# Mutating a minibinder against a DUF695 protein

The target was a DUF695 domain-containing protein from Cytophagales.

Target sequence: MSFTSIQIRYQTARSLPAPYAYFYTLTVRAAADKSLQIDLSITYPDRDDIDDDELIAEGYTRDDDFGWSGRLPKAWWQTMTDLVNKTQLVPSNEDALGEDDDYWDITLESDNAGVRQGRPKNADSWQYLVQELIQASYEAIGRERPFELTYLDFANQQGELEVRLTASFADRTVKVVQSQNRNESTKTQSWSALQHIMAEVYNHDYEDDEAQLKRPRRDGQWLNLGGEEWYDVSELPALMKLFRNL

Starting binder: MLEVALRQFRRARPSVSYDTMQRVLRILKIIRRIIDASEDEDEARERVALWLYQIHRIIQAVRRRRRRRRR

Structure prediction before any mutation:
């Protein structure tokens, strides 16, 4: 059965201090065309007592509170539907929360199941998906660029290889462009495949000593993770295997 | 996965504030909880992918600030 709406109130654990503590509300409404209407509000409380210099040093501003209303496509509808269908809600008791417990209050409405409310037993799945949704919202308004990886293999015996992966959290799409020997091919990948790729890529410690700030022109194997750094990955055969098989 | 994230954290720790350290430690707790709750190693890997990415972004921001100060 299909959900009609989701409402979430979330607050970080009391043990998480400003400037990192936040509260959000999220409303997700399913449209007839299986798109989603999103209303998201994020508030960063308790920053008044923090010096401006300290806040900026942590990479924050006093204007980080965020609101977004927008639409997400059918891929998001499907992902939300799958999560809702495997969610068990249990009664929430704010007074029973420990100092390290996040606050969750989820209201789910479905065509045939009525309204359910409570704390999700699978909170880690909700936390993951809402973080993806927050990323999608920043991408939609242009505050975040789409996710991007570029792999270069200058030692490939069949010719120099370039693999560029781009992913849109807003569209929930993954595109891979491979260039070799003046030939270029483009494929799409599933979002699940992206999760596997990210897990392999970010399961390495990329050191500044192995980075250069200019695109490499020859020799070795290199990886750019969407920033300015190009990391020497010549000693990481798992990444070569990963990018050659995309 | 947790070992790699811990190594990244340890290497960056001399350059991070206490508050940045707490942010990374919270993400490490999330990763540990997911790994401990999972019976399928491949499924656990996919469920931590976004969190590994976020740790990288936090640590890389610190490293970029250090590089700019050296110039």
């Amino acid at each position: 059965m299909s959900f009609t709406s989701i409402q979430i109130r979330y607050q970080t654990a009391r043990s998480l201090p400003a400037p990192y503590a936040y509260f959000y509300t999220l409303t997700v409404r399913a449209a007839a065309d299986k798109s989603l209407q999103i209303d998201l509000s994020i508030t960063y409380p308790d920053r008044d007592d923090i010096d401006d210099d300290e806040l900026i040093a942590e990479g924050y501003t006093r204007d980080d509170d965020f609101g977004w209303s927008g639409r997400l496509p059918k891929a998001w509808w499907q992902t939300m539907t799958d999560l809702v269908n495997k969610t068990q809600l249990v009664p929430s008791n704010e007074d029973a929360l420990g100092e390290d417990d996040d606050y969750w209050d989820i209201t789910l409405e479905s065509d045939n199941a009525g309204v359910r409310q409570g704390r999700p037993k699978n909170a880690d799945s909700w936390q993951y998906l809402v973080q993806e949704l927050i990323q999608a919202s920043y991408e939609a308004i242009g505050r975040e660029r789409p996710f991007e990886l570029t792999y270069l293999d200058f030692a490939n015996q069949q010719g120099e290889l370039e693999v560029r992966l781009t992913a849109s959290f807003a569209d929930r799409t993954v595109k891979v462009v491979q260039s070799q020997n003046r030939n270029e091919s483009t494929k799409t990948q599933s979002w699940s495949a992206l999760q596997h790729i990210m897990a392999e890529v970010y399961n390495h410690d990329y050191e500044d000593d192995e980075a250069q700030l200019k695109r490499p022109r020859r020799d070795g194997q290199w990886l750019n993770l969407g920033g300015e750094e190009w990391y020497d990955v010549s000693e990481l055969p798992a990444l070569m295997k990963l990018f050659r098989n995309l | 996965m947790l070992e790699v994230a811990l190594r990244q954290f340890r290497r960056a720790r001399p350059s991070v504030s206490y508050d940045t350290m707490q942010r990374v430690l919270r993400i490490l707790k999330i990763i540990r909880r997911i790994i401990d709750a999972s019976e399928d190693e491949d499924e656990a890997r996919e469920r931590v992918a976004l969190w590994l990415y976020q740790i990288h972004r936090i640590i890389q921001a610190v490293r970029r600030r250090r590089r700019r100060r050296r110039r």

Every structure and outcome here came from computation, and no affinity was measured.

## The acidic rim and the loop around target Tyr20

What S17G/L52M/R66Y/R67K did, basically, was reduce predicted binding sharply. Binder Gly17 lost serine's hydrogen bond to target Glu58. Binder Arg67 had formed salt bridges with target Asp208, Glu228 and Glu229, whereas lysine reached only Asp209. Met52 still packed against target Tyr202, and position 66 made no lasting contact either way. The polar losses probably mattered, though no mutation was tested alone.

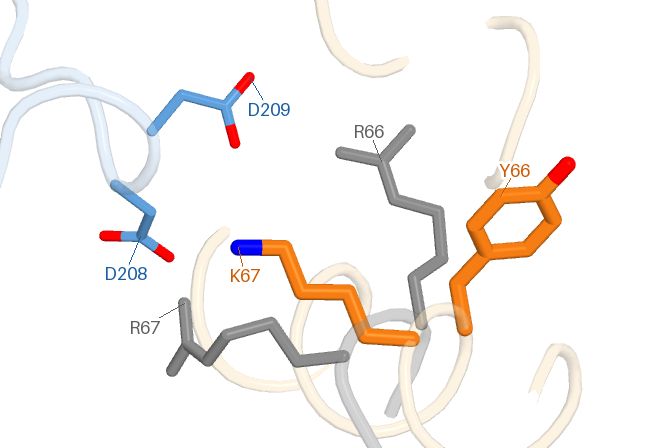
R67K and R66Y near target Asp208 and Asp209, with the old binder overlaid on the new pose, old side chains gray, new ones orange and target residues blue. Only one of the repeated predictions is pictured each time, with dashes for its possible hydrogen bonds; only those that persist from model to model count as bonds in the text.

Relative to the parent sequence, still the starting design, R23F made a poorer predicted binder. Phenylalanine kept arginine's packing against target Tyr20 but could not supply its hydrogen bond to Tyr60. Binder contacts with target Tyr202, Gln131 and Glu229 also dropped out, so the cost may not have been purely local.

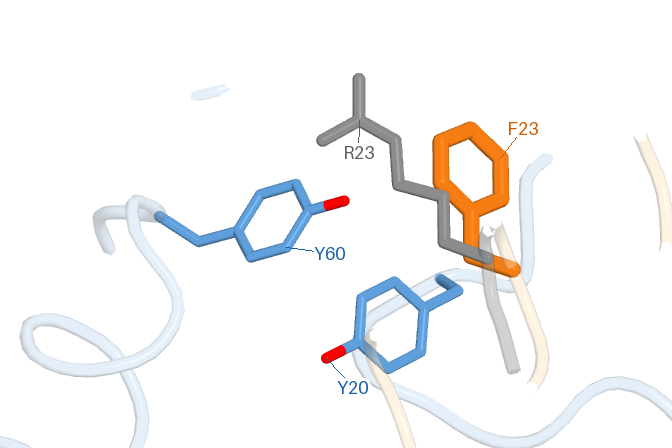
R23F beside target Tyr20 and Tyr60.

Consider R26Y, which worsened predicted binding. Tyrosine still lay against target Leu16, but arginine's hydrogen bond to Tyr10 vanished, and its salt bridge with Asp102 became a hydrogen bond. That suggested a site suited to a long, positive side chain.

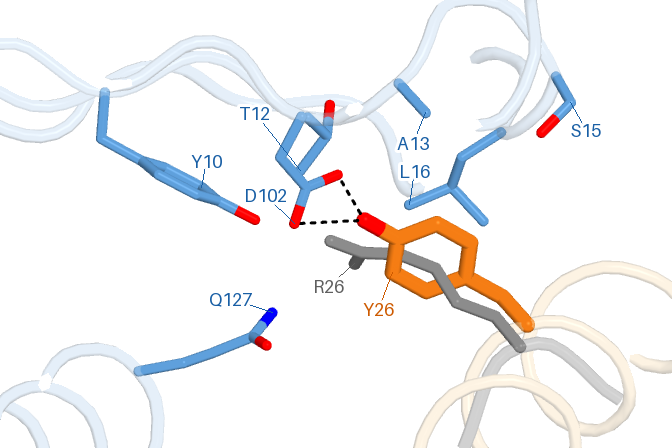
R26Y among target Tyr10, Leu16, Asp102 and their neighbors.

Under D19A, the modelled affinity moved upward. Binder Asp19 had sat close to target Glu54 and Glu58, all negatively charged. Alanine kept the packing against target Tyr20 and presumably relieved that repulsion. This variant became the parent sequence.

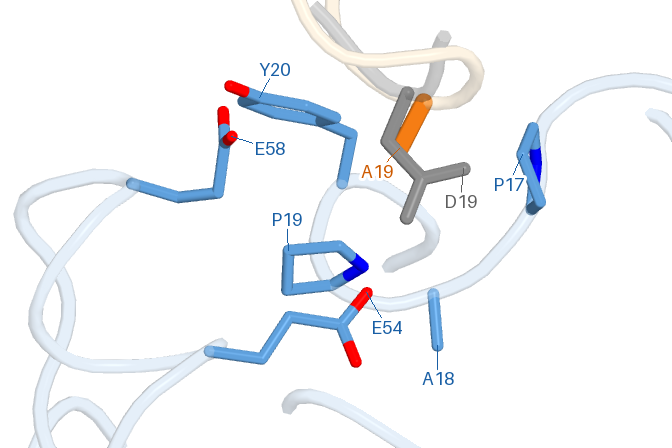
D19A near target Tyr20, Glu54 and Glu58.

Judged against this new parent, the R23F variant's predicted hold was neither firmer nor looser. The hydrogen bond to target Tyr60 disappeared again, but now the ring touched Leu16 as well as Tyr20, perhaps compensating. The mutation was not kept, but it showed how an outcome could depend on the background.

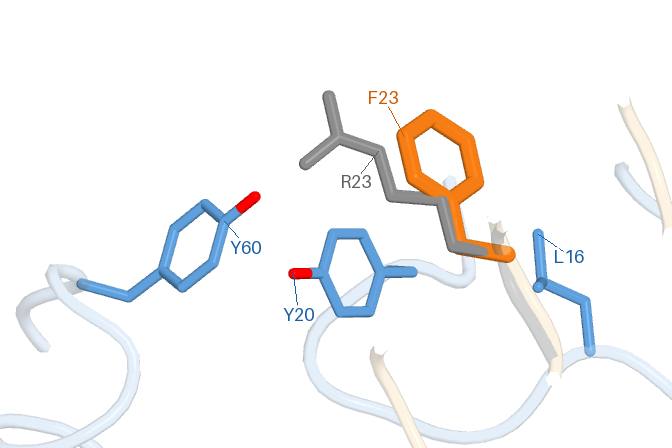
R23F with target Leu16, Tyr20 and Tyr60.

## The hydrophobic pocket and its polar edges

R11K/R23L/V48S/Y53W, compared with the parent sequence, was predicted to enhance affinity. Binder Tyr53 had packed against target Phe147, Met198 and Tyr202; tryptophan kept those contacts and extended to Gln135 and Phe169. Leu23 gave up the bond to target Tyr60 and rested on Leu16 and Tyr20. Lys11 preserved the salt bridges to target Asp205 and Glu207, and Ser48 only grazed target Tyr128.

Fuller packing by the larger ring was a plausible explanation, but credit belonged to the combination. All four mutations joined D19A in the parent sequence.

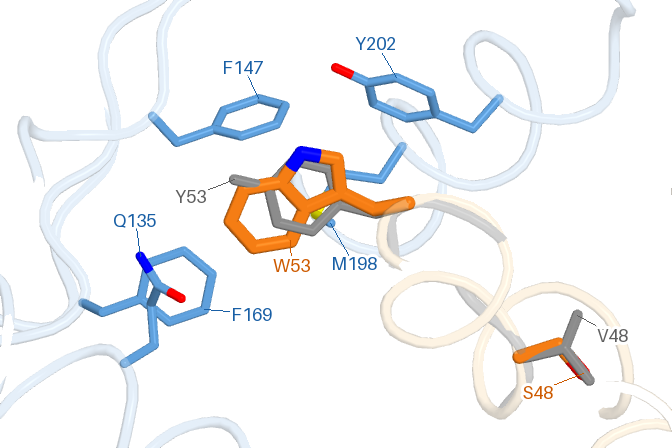
Y53W and V48S, shown with target Gln135, Phe147, Phe169, Met198 and Tyr202.

What R57Y did was reduce predicted binding. Binder Arg57 had formed a salt bridge with target Glu144, while the uncharged tyrosine found no lasting partner. Losing that charge pair was the likely cost.

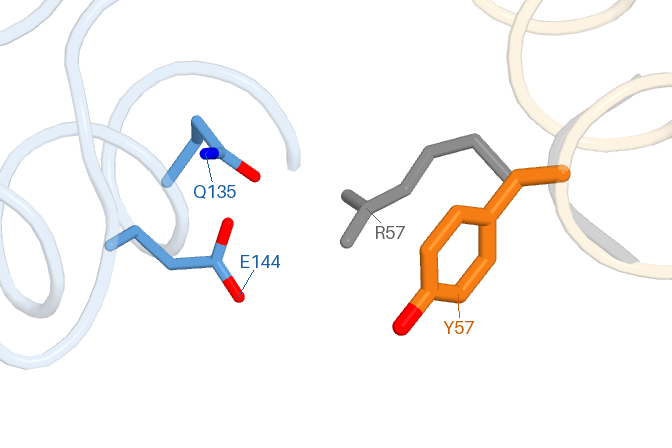
R57Y near target Gln135 and Glu144.

Relative to the parent sequence, R63K made a roughly equivalent binder in the prediction and was set aside. Arginine had paired with target Asp205 and hydrogen-bonded to the backbone of Tyr206. Lysine paired with Asp208 instead, so this acidic loop apparently offered alternative partners for a positive charge.

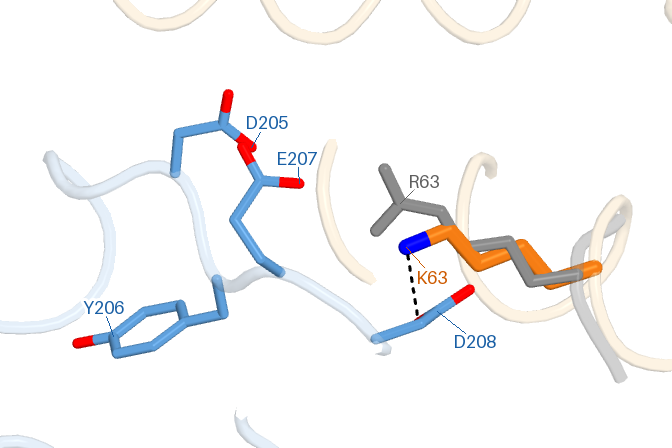
R63K beside the target loop from Asp205 to Asp208.

Consider M1L/L23I/E46N/L50E, which greatly worsened predicted binding. Binder Leu50 had nestled among target Tyr128, Gln131, Glu132 and Phe169. Glutamate touched only Tyr128 and Gln195, and the binder's pose shifted. Asn46 lost its predecessor's contact with target Gln195, while Leu1 packed on target Asn203 and Ile23 kept leucine's partners. Placing a negative charge in a partly hydrophobic site near target Glu132 was the leading suspect, though it was never isolated.

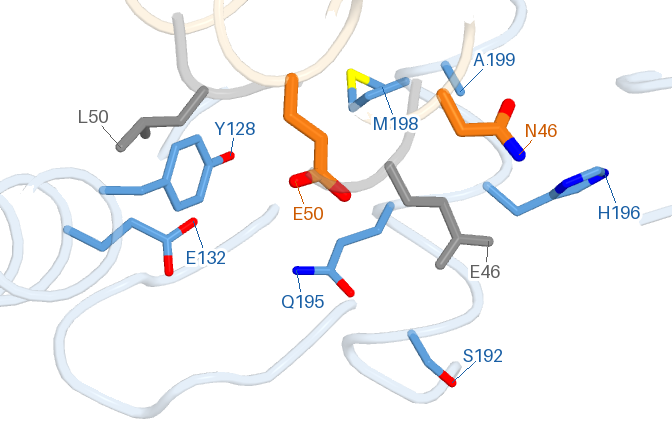
L50E and E46N with target residues including Tyr128, Glu132, Gln195 and Ala199.

Under Q60K, the computed affinity hardly moved, and the parent stayed. Lysine retained glutamine's hydrogen bond to target Tyr231 and formed salt bridges with Asp208 and Glu229. Meanwhile binder Arg64 lost its own bridge to Glu229, so the new charge may simply have taken over a neighbor's job.

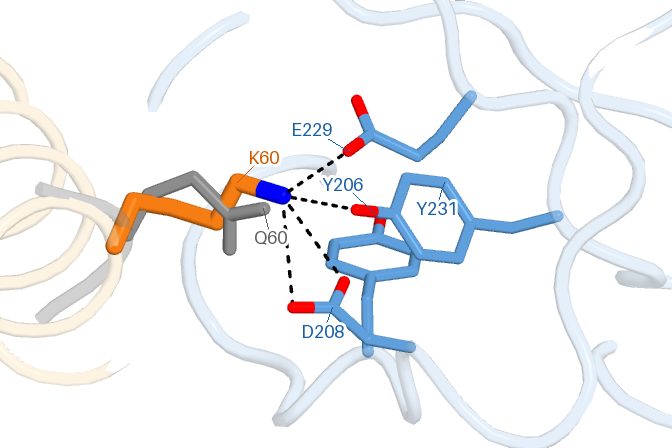
Q60K near target Tyr206, Asp208, Glu229 and Tyr231.

Judged against the parent sequence, the R26I/W53L/H56W/R65K variant's predicted hold was far looser. Binder Leu53 no longer reached target Gln135 or Phe169, and Ile26 lost the polar links to target Tyr10 and Asp102. Lys65 kept a hydrogen bond to the backbone of target Ala57 but stopped packing on Glu58. Trp56 added contacts with target Tyr206 and Tyr231, which evidently could not rescue the combination.

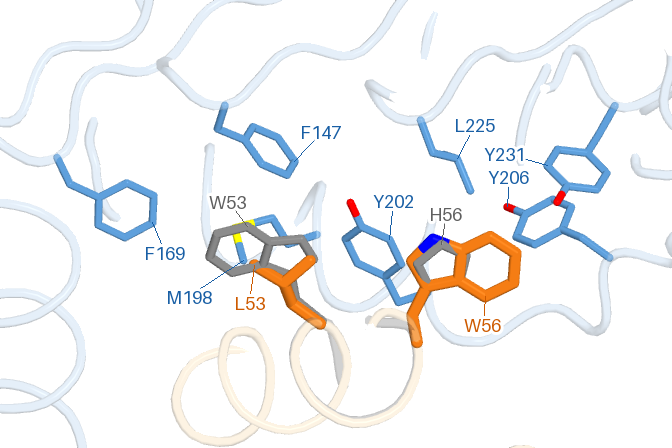
W53L and H56W among target Phe147, Phe169, Met198, Tyr202, Tyr206, Leu225 and Tyr231.

V4L/Q22F/W53Q/R67H, compared with the parent sequence, was predicted to reduce affinity severely. Binder Gln53 also fell short of target Gln135 and Phe169, and put a polar amide in a hydrophobic pocket. His67 lost arginine's salt bridges to target Asp208 and Glu229. Leu4 added a contact with target Asp205, and Phe22 stayed on target Pro17. Both variants that shrank residue 53 thus fared much worse, although each carried other likely liabilities.

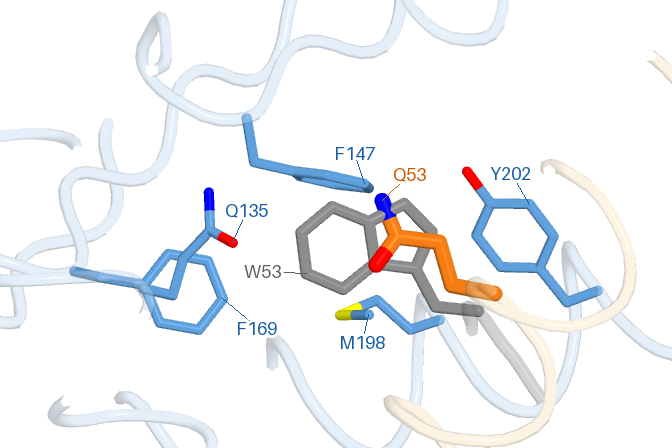
W53Q with target Gln135, Phe147, Phe169, Met198 and Tyr202.

## Charged residues around the periphery

What K29R did, basically, was leave predicted binding as it was. Either side chain formed a salt bridge with target Asp100, and arginine's extra packing brought no clear benefit. The parent kept its lysine.

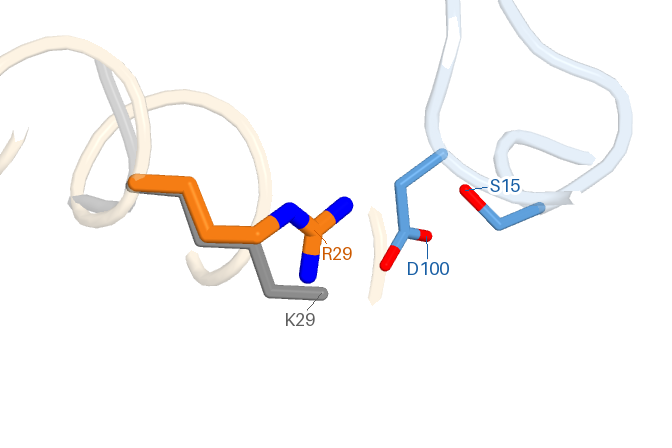
K29R near target Ser15 and Asp100.

Relative to the parent sequence, the reversion A19D made a poorer predicted binder. Aspartate still packed against target Tyr20, but binder Tyr18 lost touch with target Pro17, and binder Leu23 with target Leu16. No close approach of like charges appeared this time, so repulsion remained an inference, but alanine was favored in both backgrounds.

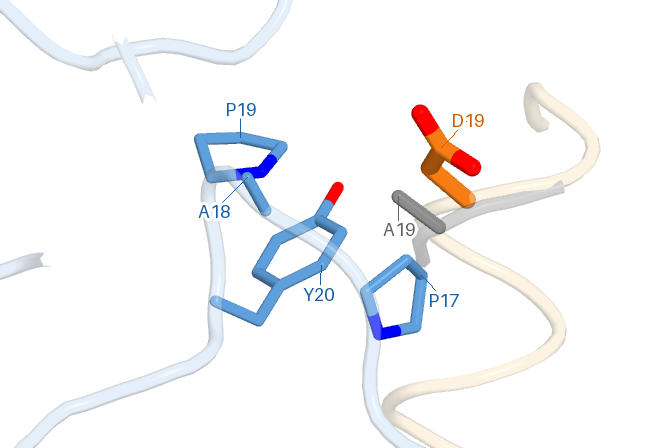
A19D beside the target loop from Pro17 to Tyr20.

Consider E46D, which left predicted binding about the same and was not adopted. The shorter acid traded packing on target Gln195 for packing and a hydrogen bond with His196, apparently an even exchange.

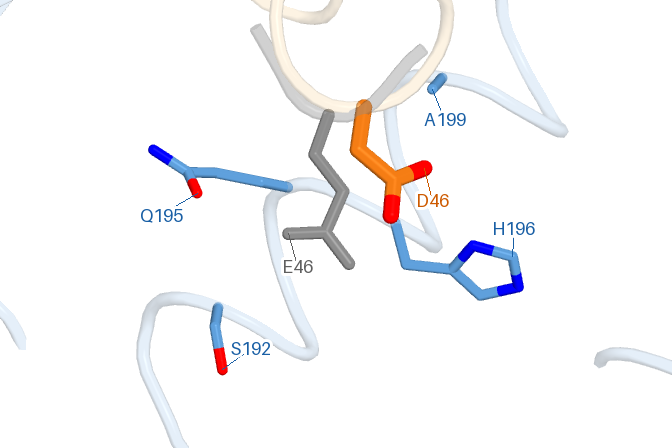
E46D near target Ser192, Gln195, His196 and Ala199.

## What the target favors

The best design carried R11K/D19A/R23L/V48S/Y53W. It was predicted to bind better than the starting design, with a confidently modelled interface.

Final binder: MLEVALRQFRKARPSVSYATMQLVLRILKIIRRIIDASEDEDEARERSALWLWQIHRIIQAVRRRRRRRRR

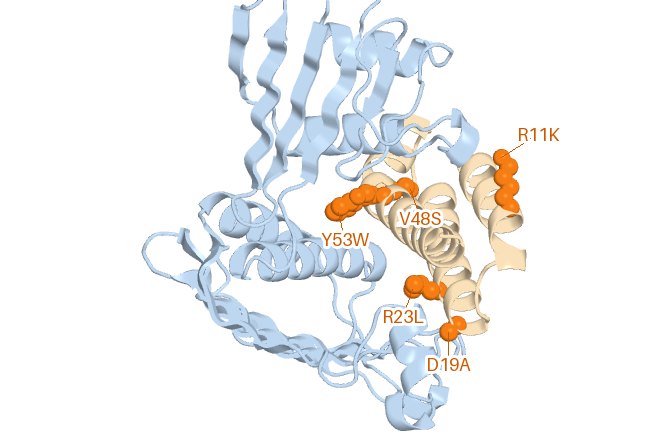
The whole final complex, with the target pale blue, the binder pale orange and the mutated side chains as orange spheres.

The predictions favored a hydrophobic center: a large aromatic at binder position 53, reaching target Phe147, Phe169, Met198 and Tyr202, and leucine at 50 against target Tyr128. Both preferences rested on combined mutations. Binder Trp51 packed alongside but was never varied.

Around that center, they favored positive side chains facing target acids. Single mutations supported binder Arg26 opposite Asp102 and Arg57 opposite Glu144, while the case for Arg67 opposite Asp208 and Glu229 was less direct. Either lysine or arginine served at binder positions 29 and 63, and extra charge at 60 added little. Against target Tyr20, a small, neutral residue suited position 19, and leucine was accommodated at 23.

The choices to avoid, by these predictions, were aspartate at binder position 19, tyrosine at 26 or 57, and probably an acid at 50 or a smaller side chain at 53.